# Editing a minibinder against acylphosphatase

The target is an acylphosphatase from Gammaproteobacteria, a small enzyme that hydrolyzes acyl phosphates. The binder is a helical miniprotein of 82 residues.

Target sequence: MNEQGPICYTGTVSGKVQGVFFRAEARENARRLGLTGWARNLRDGRVEFMVCGDRDPVETFVSWLHQGTPLSKVDEVRLTSAPYKQFSGFEILKDHD

Starting binder: SEEEEIEIRLEDLFDAIYELGSKLSSKKEKKKAKKAMKKQIKKLRKYMGKKELIKKIAEYGKENNKPIALKAFKAHMKELFQ

The predicted pose of the binder on its target:
Amino acid sequence: MNEQGPICYTGTVSGKVQGVFFRAEARENARRLGLTGWARNLRDGRVEFMVCGDRDPVETFVSWLHQGTPLSKVDEVRLTSAPYKQFSGFEILKDHD
Amino acid sequence: SEEEEIEIRLEDLFDAIYELGSKLSSKKEKKKAKKAMKKQIKKLRKYMGKKELIKKIAEYGKENNKPIALKAFKAHMKELFQ
Repeated sequence: MNEQGPICYTGTVSGKVQGVFFRAEARENARRLGLTGWARNLRDGRVEFMVCGDRDPVETFVSWLHQGTPLSKVDEVRLTSAPYKQFSGFEILKDHD
Repeated sequence: SEEEEIEIRLEDLFDAIYELGSKLSSKKEKKKAKKAMKKQIKKLRKYMGKKELIKKIAEYGKENNKPIALKAFKAHMKELFQ
């Protein structure tokens, strides 16, 4: 029985995950699941993200992160719990180091 | 925003085109890439017509010094927009 409020995860996705529509599809999946947060490309080739919402939809989104897009090859998804933050939607942020 | 959606899809579209023209060697890999690109072009067509999309693709290639991707795009343009 877990009736806690919404949660957030932050983390990274490693593998062939840039140049394969990963960020755009992450936004589509997050939107479909009612989730908020952001994604961005890192210079080292990973995709970084934060995803917030109800636990079950968040876990569904994380399951999708392991699948990725048709052109991607996901090697690793690393997650860390984060304090809940309120976002207006799921955004794509500019690249960071 | 719609502008951000367009920008990130165009960026990744050019990366996929670059691999089609320079890195992908097998017929099967090329077919898979073309299929994925066609789906993404269809999504971009929700925001603009075919003529404008072709123009933006060409402008992106020039502005980002991606002559191989632009050449590969031109070579496959008819197929990608079917």

The site centers on a target helix carrying R23, A24, E25, R27 and E28. Around it lie a loop with K16, G19 and F21, another loop with P70 and L71, and a strand with I92. The binder meets this surface with its first two helices. All structures and binding effects here are computed rather than measured, so they could be mistaken.

Each variant is made from the best design so far and compared with it. Edits always refer to binder residues.

1. Does Q40→V leave the binder binding better or worse? Far worse, by prediction. In the starting design, Q40 on helix 2 rests against the target's F21 and hydrogen-bonds to its E25. With valine there, the model cannot place the binder reliably. Valine is shorter and has no polar tip, so the likely lesson is that this spot needs both reach and a hydrogen-bonding group.

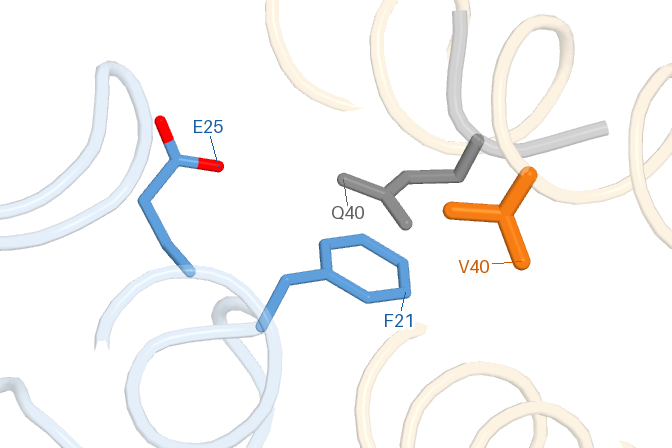
Q40→V beside target F21 and E25, with the old side chain in gray, the new one in orange and target residues in blue. Here and below, any dashes link polar atoms that lie close in one sampled model; the description keeps to bonds found in a majority of the models.

2. What does R9→I do to binding? It is predicted to impair it severely. R9, on helix 1, lies over the target's A24 and forms salt bridges with E25 and E28. The variant has no dependable docked position. Isoleucine could plausibly cover an alanine, but it offers nothing to the glutamates, which points to the lost charge pairing as a cause.

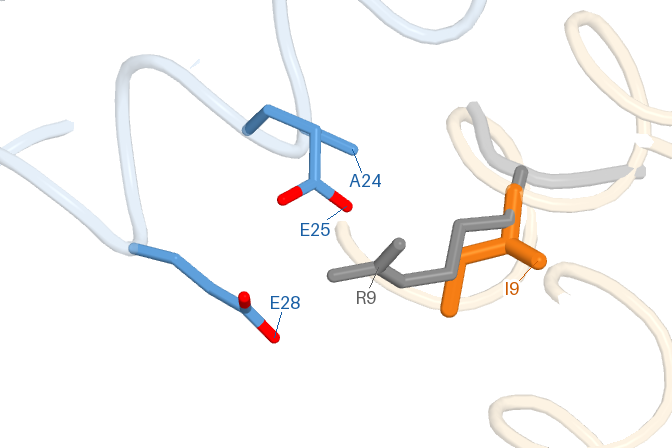
R9→I near target A24, E25 and E28, with the variant laid onto the earlier design's pose.

3. Are E5→K and I8→M together good or bad for binding? Very bad, the prediction says. On helix 1, E5 pairs with the target's R27, while I8 nestles against R23, A24 and I92. After the edits, the binder's placement becomes uncertain. Lysine would put a positive charge beside R27, and methionine swaps a compact branched side chain for a long, flexible one. Either could be responsible.

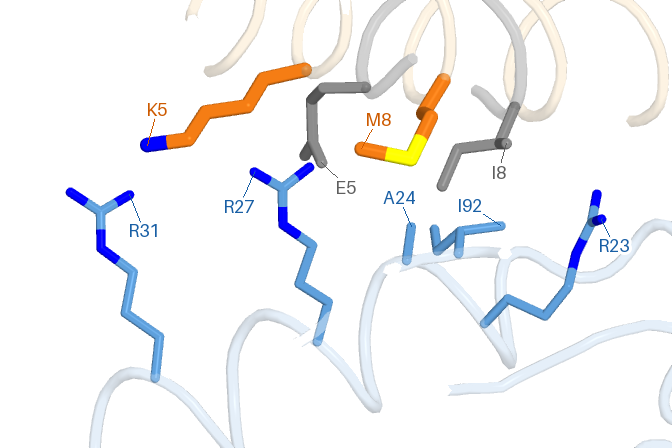
E5→K and I8→M with target R23, A24, R27, R31 and I92.

4. Is binding better or worse with E5→W, R9→F, E19→Q and K43→R? It is predicted to be worse. W5 leans on the target's R27 and I92, and F9 still covers A24, but the salt bridges from both positions are gone. Q19 gives up the pairing that E19 had with target K16. On helix 2, K43 bridged to target E25 and E28, whereas R43 bridges only to E25 and rests against E28. Smaller shifts include a new bridge from binder K39 to E25.

The binder can therefore dock without R9, at least in this company. Still, the aromatic contacts apparently do not repay the charge pairs lost.

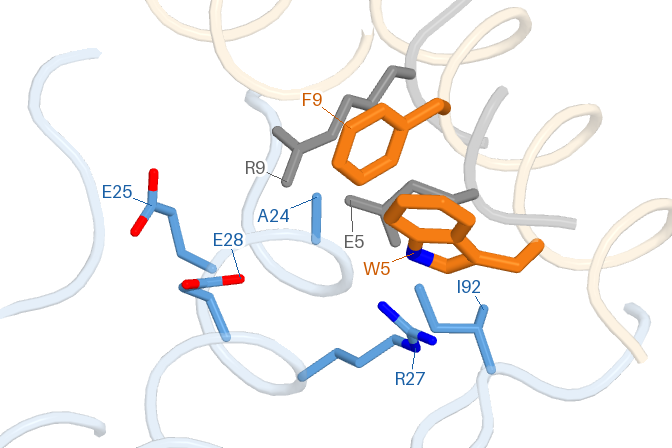
E5→W and R9→F with target A24, E25, R27, E28 and I92.

5. How does K32→V affect binding? It leaves predicted binding about unchanged. K32, on helix 2, lies against the target's P70 and hydrogen-bonds to its backbone. Valine only grazes P70 and L71. Since so little changes, the lysine's contacts probably contribute little, perhaps because water competes well for an exposed hydrogen bond. The edit is not kept.

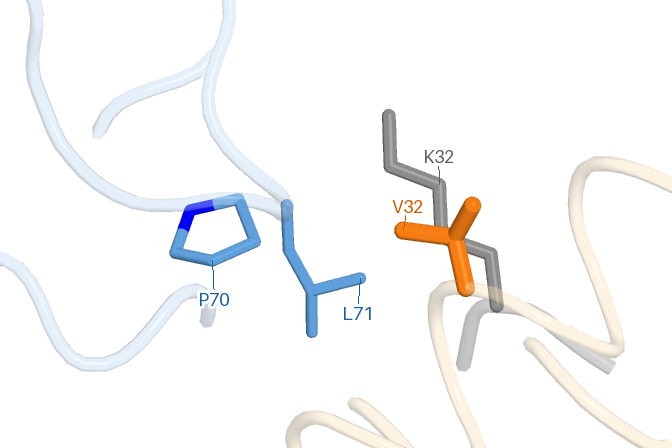
K32→V beside target P70 and L71.

6. Good or bad for binding: I68→D? Good, according to the prediction. Position 68 is on helix 4, and neither isoleucine nor aspartate makes lasting contact with the target, so the contacts do not explain the gain. An effect on the fold or overall charge of this lysine-rich binder is possible, but that is a guess. This variant becomes the best design so far.

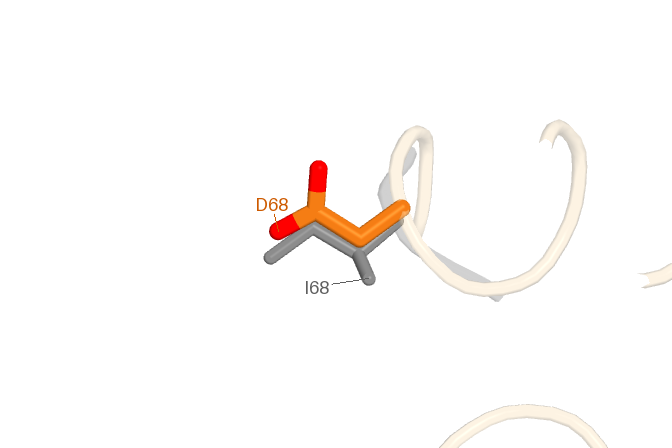
I68→D, with no target residue close enough to be drawn.

7. With R9→L and K32→I, does the binder hold the target more tightly or less? Far less tightly, as computed, and no trustworthy complex emerges. Leucine cannot reproduce the salt bridges from R9 to target E25 and E28, and isoleucine cannot hydrogen-bond to the backbone of target P70. The edits are not separated here, but the earlier single edits make position 9 the stronger suspect: a similar side chain was tolerated at 32 and costly at 9.

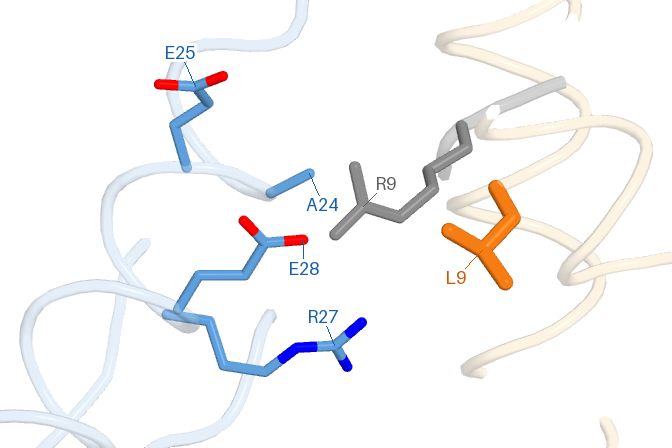
R9→L with target A24, E25, R27 and E28.

8. What do A16→V and K74→N do to binding? They are predicted to enhance it. On helix 1, the binder's A16 touches target F21, and the larger valine reaches both F21 and L71. Binder K32 also shifts its packing from target P70 to L71. Position 74, on helix 4, has no sustained target contact before or after. Fuller coverage of the hydrophobic patch is an appealing explanation, though the gain belongs to the pair. Both edits carry forward.

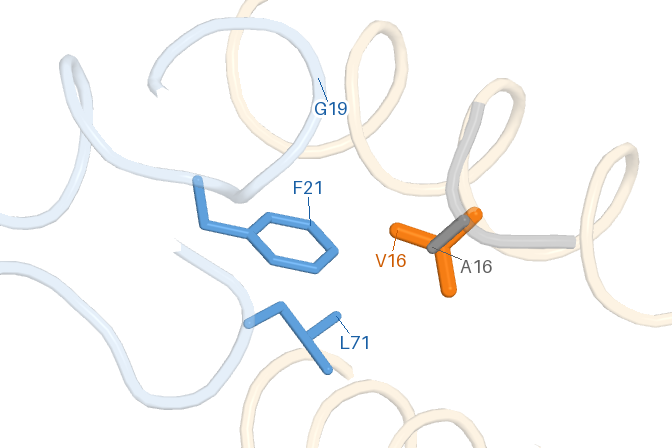
A16→V with target G19, F21 and L71.

9. Is the combination of S1→Y, I8→V, E11→Q and K43→N good or bad for binding? Very bad, as modelled. Position 1, at the start of the chain, only brushes the target with either residue. V8 keeps the contacts with target A24 and I92 and also meets R23.

The larger changes are in charge. On helix 1, Q11 turns the salt bridge from E11 to target R23 into a hydrogen bond, though it also removes a negative charge near target D95. N43 loses the bridges to target E25 and E28, and binder R9 lets go of E25 too. This thinning of the charged network probably accounts for much of the drop.

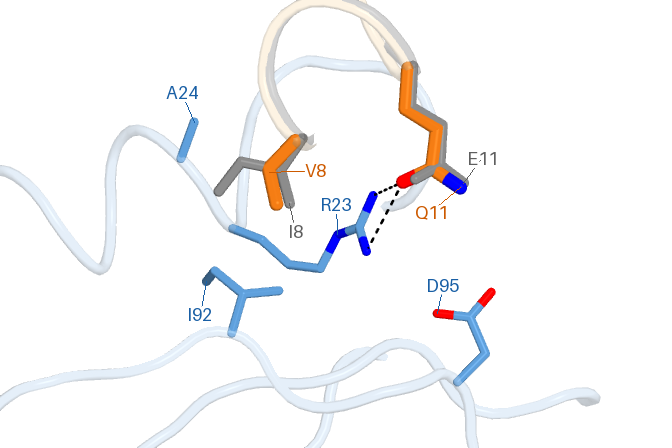
I8→V and E11→Q with target R23, A24, I92 and D95.

10. Is the binder better or worse off with I8→T, I17→L, L24→I and M77→E? Its predicted binding is better. Only position 8 makes regular contact with the target. Threonine keeps the contacts with target A24 and I92 and adds R23, and its small, partly polar side chain may suit a spot bordered by both hydrophobic and charged groups. The other edits fall in binder helix 1, a loop and helix 4.

Valine made the same contacts in the previous variant, so these alone do not explain the gain, and no single edit can claim it. All four are kept.

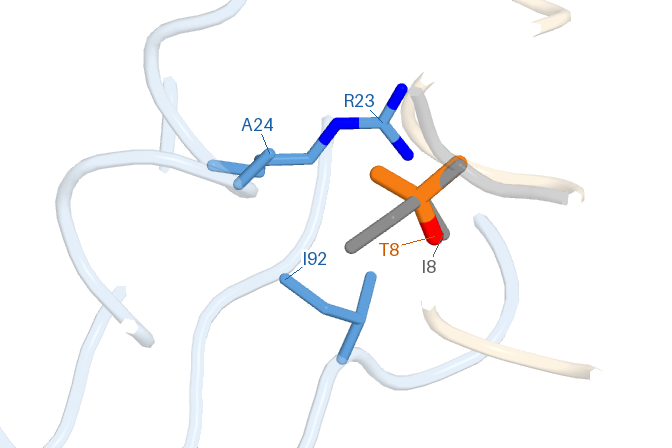
I8→T with target R23, A24 and I92.

11. What effect does E19→F have on binding? It impairs it sharply in the prediction. E19, on helix 1, forms a salt bridge with the target's K16, and phenylalanine finds no stable contact to replace it. This single edit suggests that the charge pair matters. Variant 4 also lost that bridge and fell less, so an unpartnered aromatic ring may add a cost of its own.

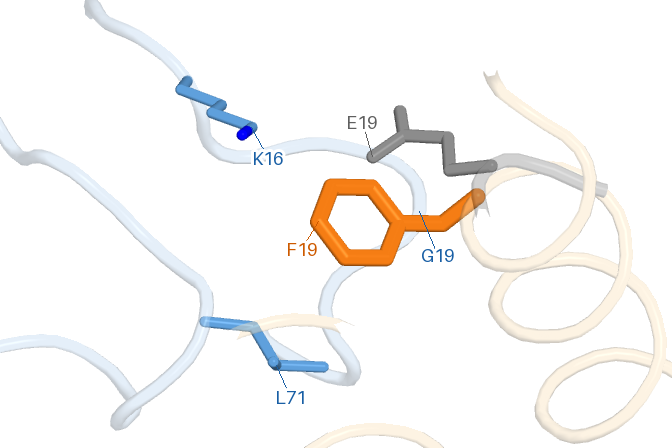
E19→F with target K16, G19 and L71.

12. Good or bad for binding: R9→L, D12→E, K32→I and Q40→I? Predicted to be very bad, with the binding mode left unresolved. D12, on helix 1, fits against target G19 and F21, hydrogen-bonds to the F21 backbone and forms a salt bridge with R23. Glutamate keeps the charge, but its extra carbon may spoil that close fit. Meanwhile, L9 and I40 remove polar partners of target E25, and I32 replaces a lysine lying against L71. Similar edits at 9 and 40 were each damaging alone, so this says little about D12 itself.

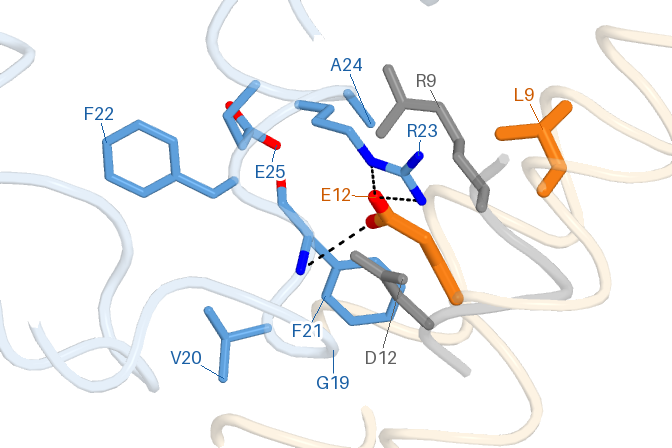
R9→L and D12→E with target G19, F21, R23, A24 and E25.

13. Do R9→K and E11→L leave binding better or worse? Far worse in the model, which settles on no convincing arrangement. Lysine preserves the positive charge facing target E25 and E28, but lacks arginine's broad, flat hydrogen-bonding group. Leucine removes the salt bridge from E11 to target R23 and puts a hydrocarbon among charged residues. Because the edits come together, whether lysine alone could stand in for R9 remains open.

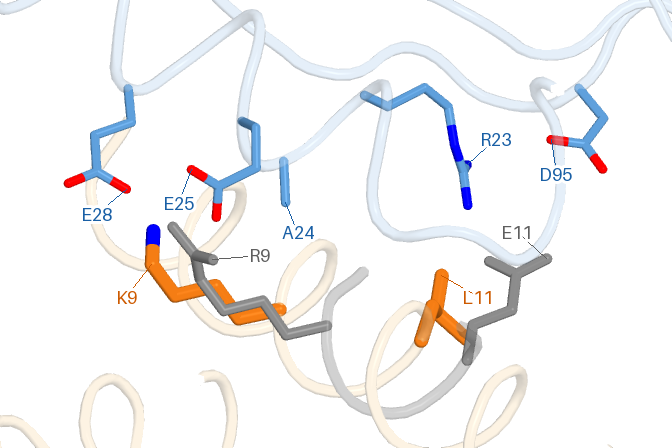
R9→K and E11→L near target R23, A24, E25, E28 and D95, with the variant laid onto the earlier design's pose.

14. What do V16→T, E19→K, Q40→T and K43→H do to binding? They are expected to impair it greatly, and the binder's position is again in doubt. Threonine at 16 brings a hydroxyl to the hydrophobic patch of target F21 and L71. Lysine at 19 would face the like charge of target K16. T40 is probably too short to reach target E25, and the mostly neutral H43 is a weak substitute for a lysine paired with E25 and E28. Any of these could contribute.

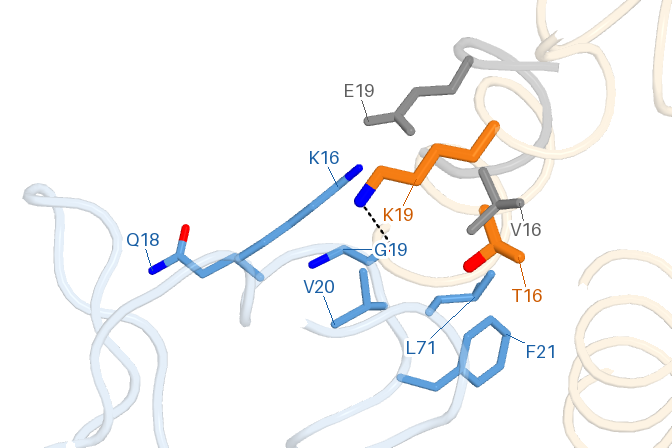
V16→T and E19→K with target K16, G19, F21 and L71.

15. Are R9→L and D12→E, as a pair, good or bad for binding? Very bad, by prediction, with no reliable docking. These edits disturb the bridges from R9 to target E25 and E28 and the fit of D12 against G19, F21 and R23. Compared with variant 12, positions 32 and 40 are left intact, and that brings no rescue. Losing R9 may be enough, so the cost of lengthening D12 is still unknown.

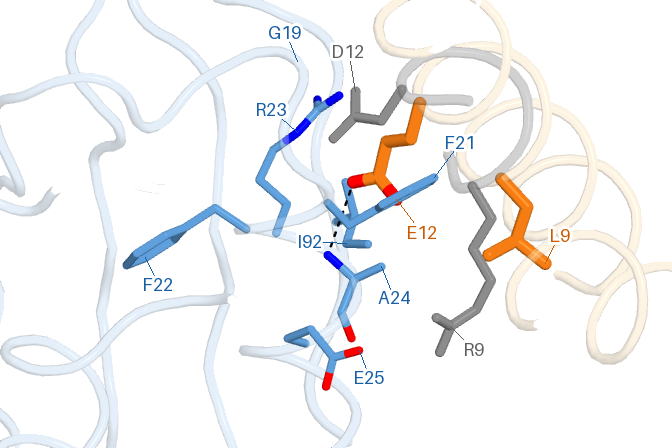
R9→L and D12→E with target G19, F21, R23, A24, E25 and I92.

16. Is binding better or worse with E11→D, K32→A, A36→M and K43→H? It is predicted to be far worse. On helix 2, methionine extends the contact at position 36 from target L71 to F21 and P70, while A32 hardly reaches L71. The shorter D11 loses the salt bridge to target R23, and H43 merely skims E28.

Elsewhere, binder M37 meets target F21, and binder E7 and K39 pair with target K94 and E25. However, R9 loses its bridge to E25 and T8 loses contact with A24. As in variant 4, the new contacts do not seem to make up for disrupting the original charge pairs.

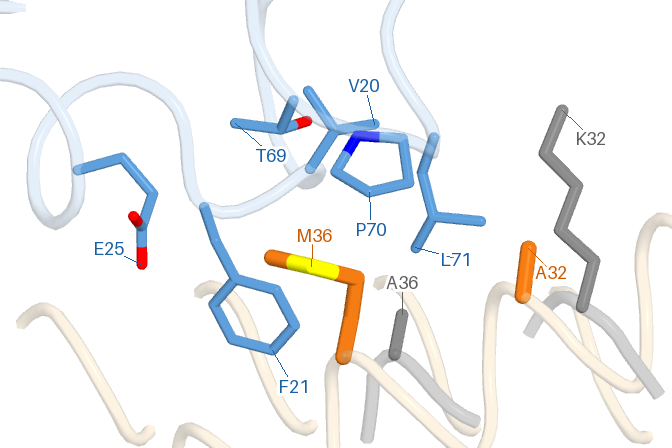
K32→A and A36→M with target F21, E25, P70 and L71.

The best design overall is variant 10, which carries I8→T, A16→V, I17→L, L24→I, I68→D, K74→N and M77→E. Its predicted binding is far better than that of the starting design, and its interface is modelled with confidence. Only the edits at 8 and 16 are in steady contact with the target.

Final binder: SEEEEIETRLEDLFDVLYELGSKISSKKEKKKAKKAMKKQIKKLRKYMGKKELIKKIAEYGKENNKPDALKAFNAHEKELFQ

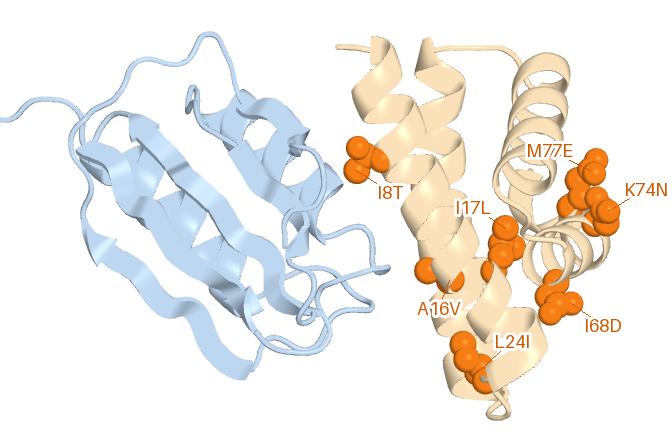
The whole final complex, with the target in pale blue, the binder in pale orange and the side chains that differ from the start as orange spheres.

What does this target want from a binder? The predictions favor a set of matched charges around a modest hydrophobic patch. The clearest evidence, from single edits, supports arginine at binder position 9 for target E25 and E28, glutamine at 40 for F21 and E25, and glutamate at 19 for K16. Combined edits also point toward keeping K43 opposite E25 and E28, E5 opposite R27, and E11 and D12 opposite R23, with D12 also bonding to the F21 backbone.

For packing, the favored design uses compact side chains: binder L13 and V16 on target F21, V16 and A36 on L71, and T8 against A24 and I92. Position 32 looks forgiving, and edits away from the interface are worth exploring, as I68→D shows. The predictions argue against trading polar partners for hydrophobic ones and, less directly, against reversing charges or shortening the side chains that form salt bridges.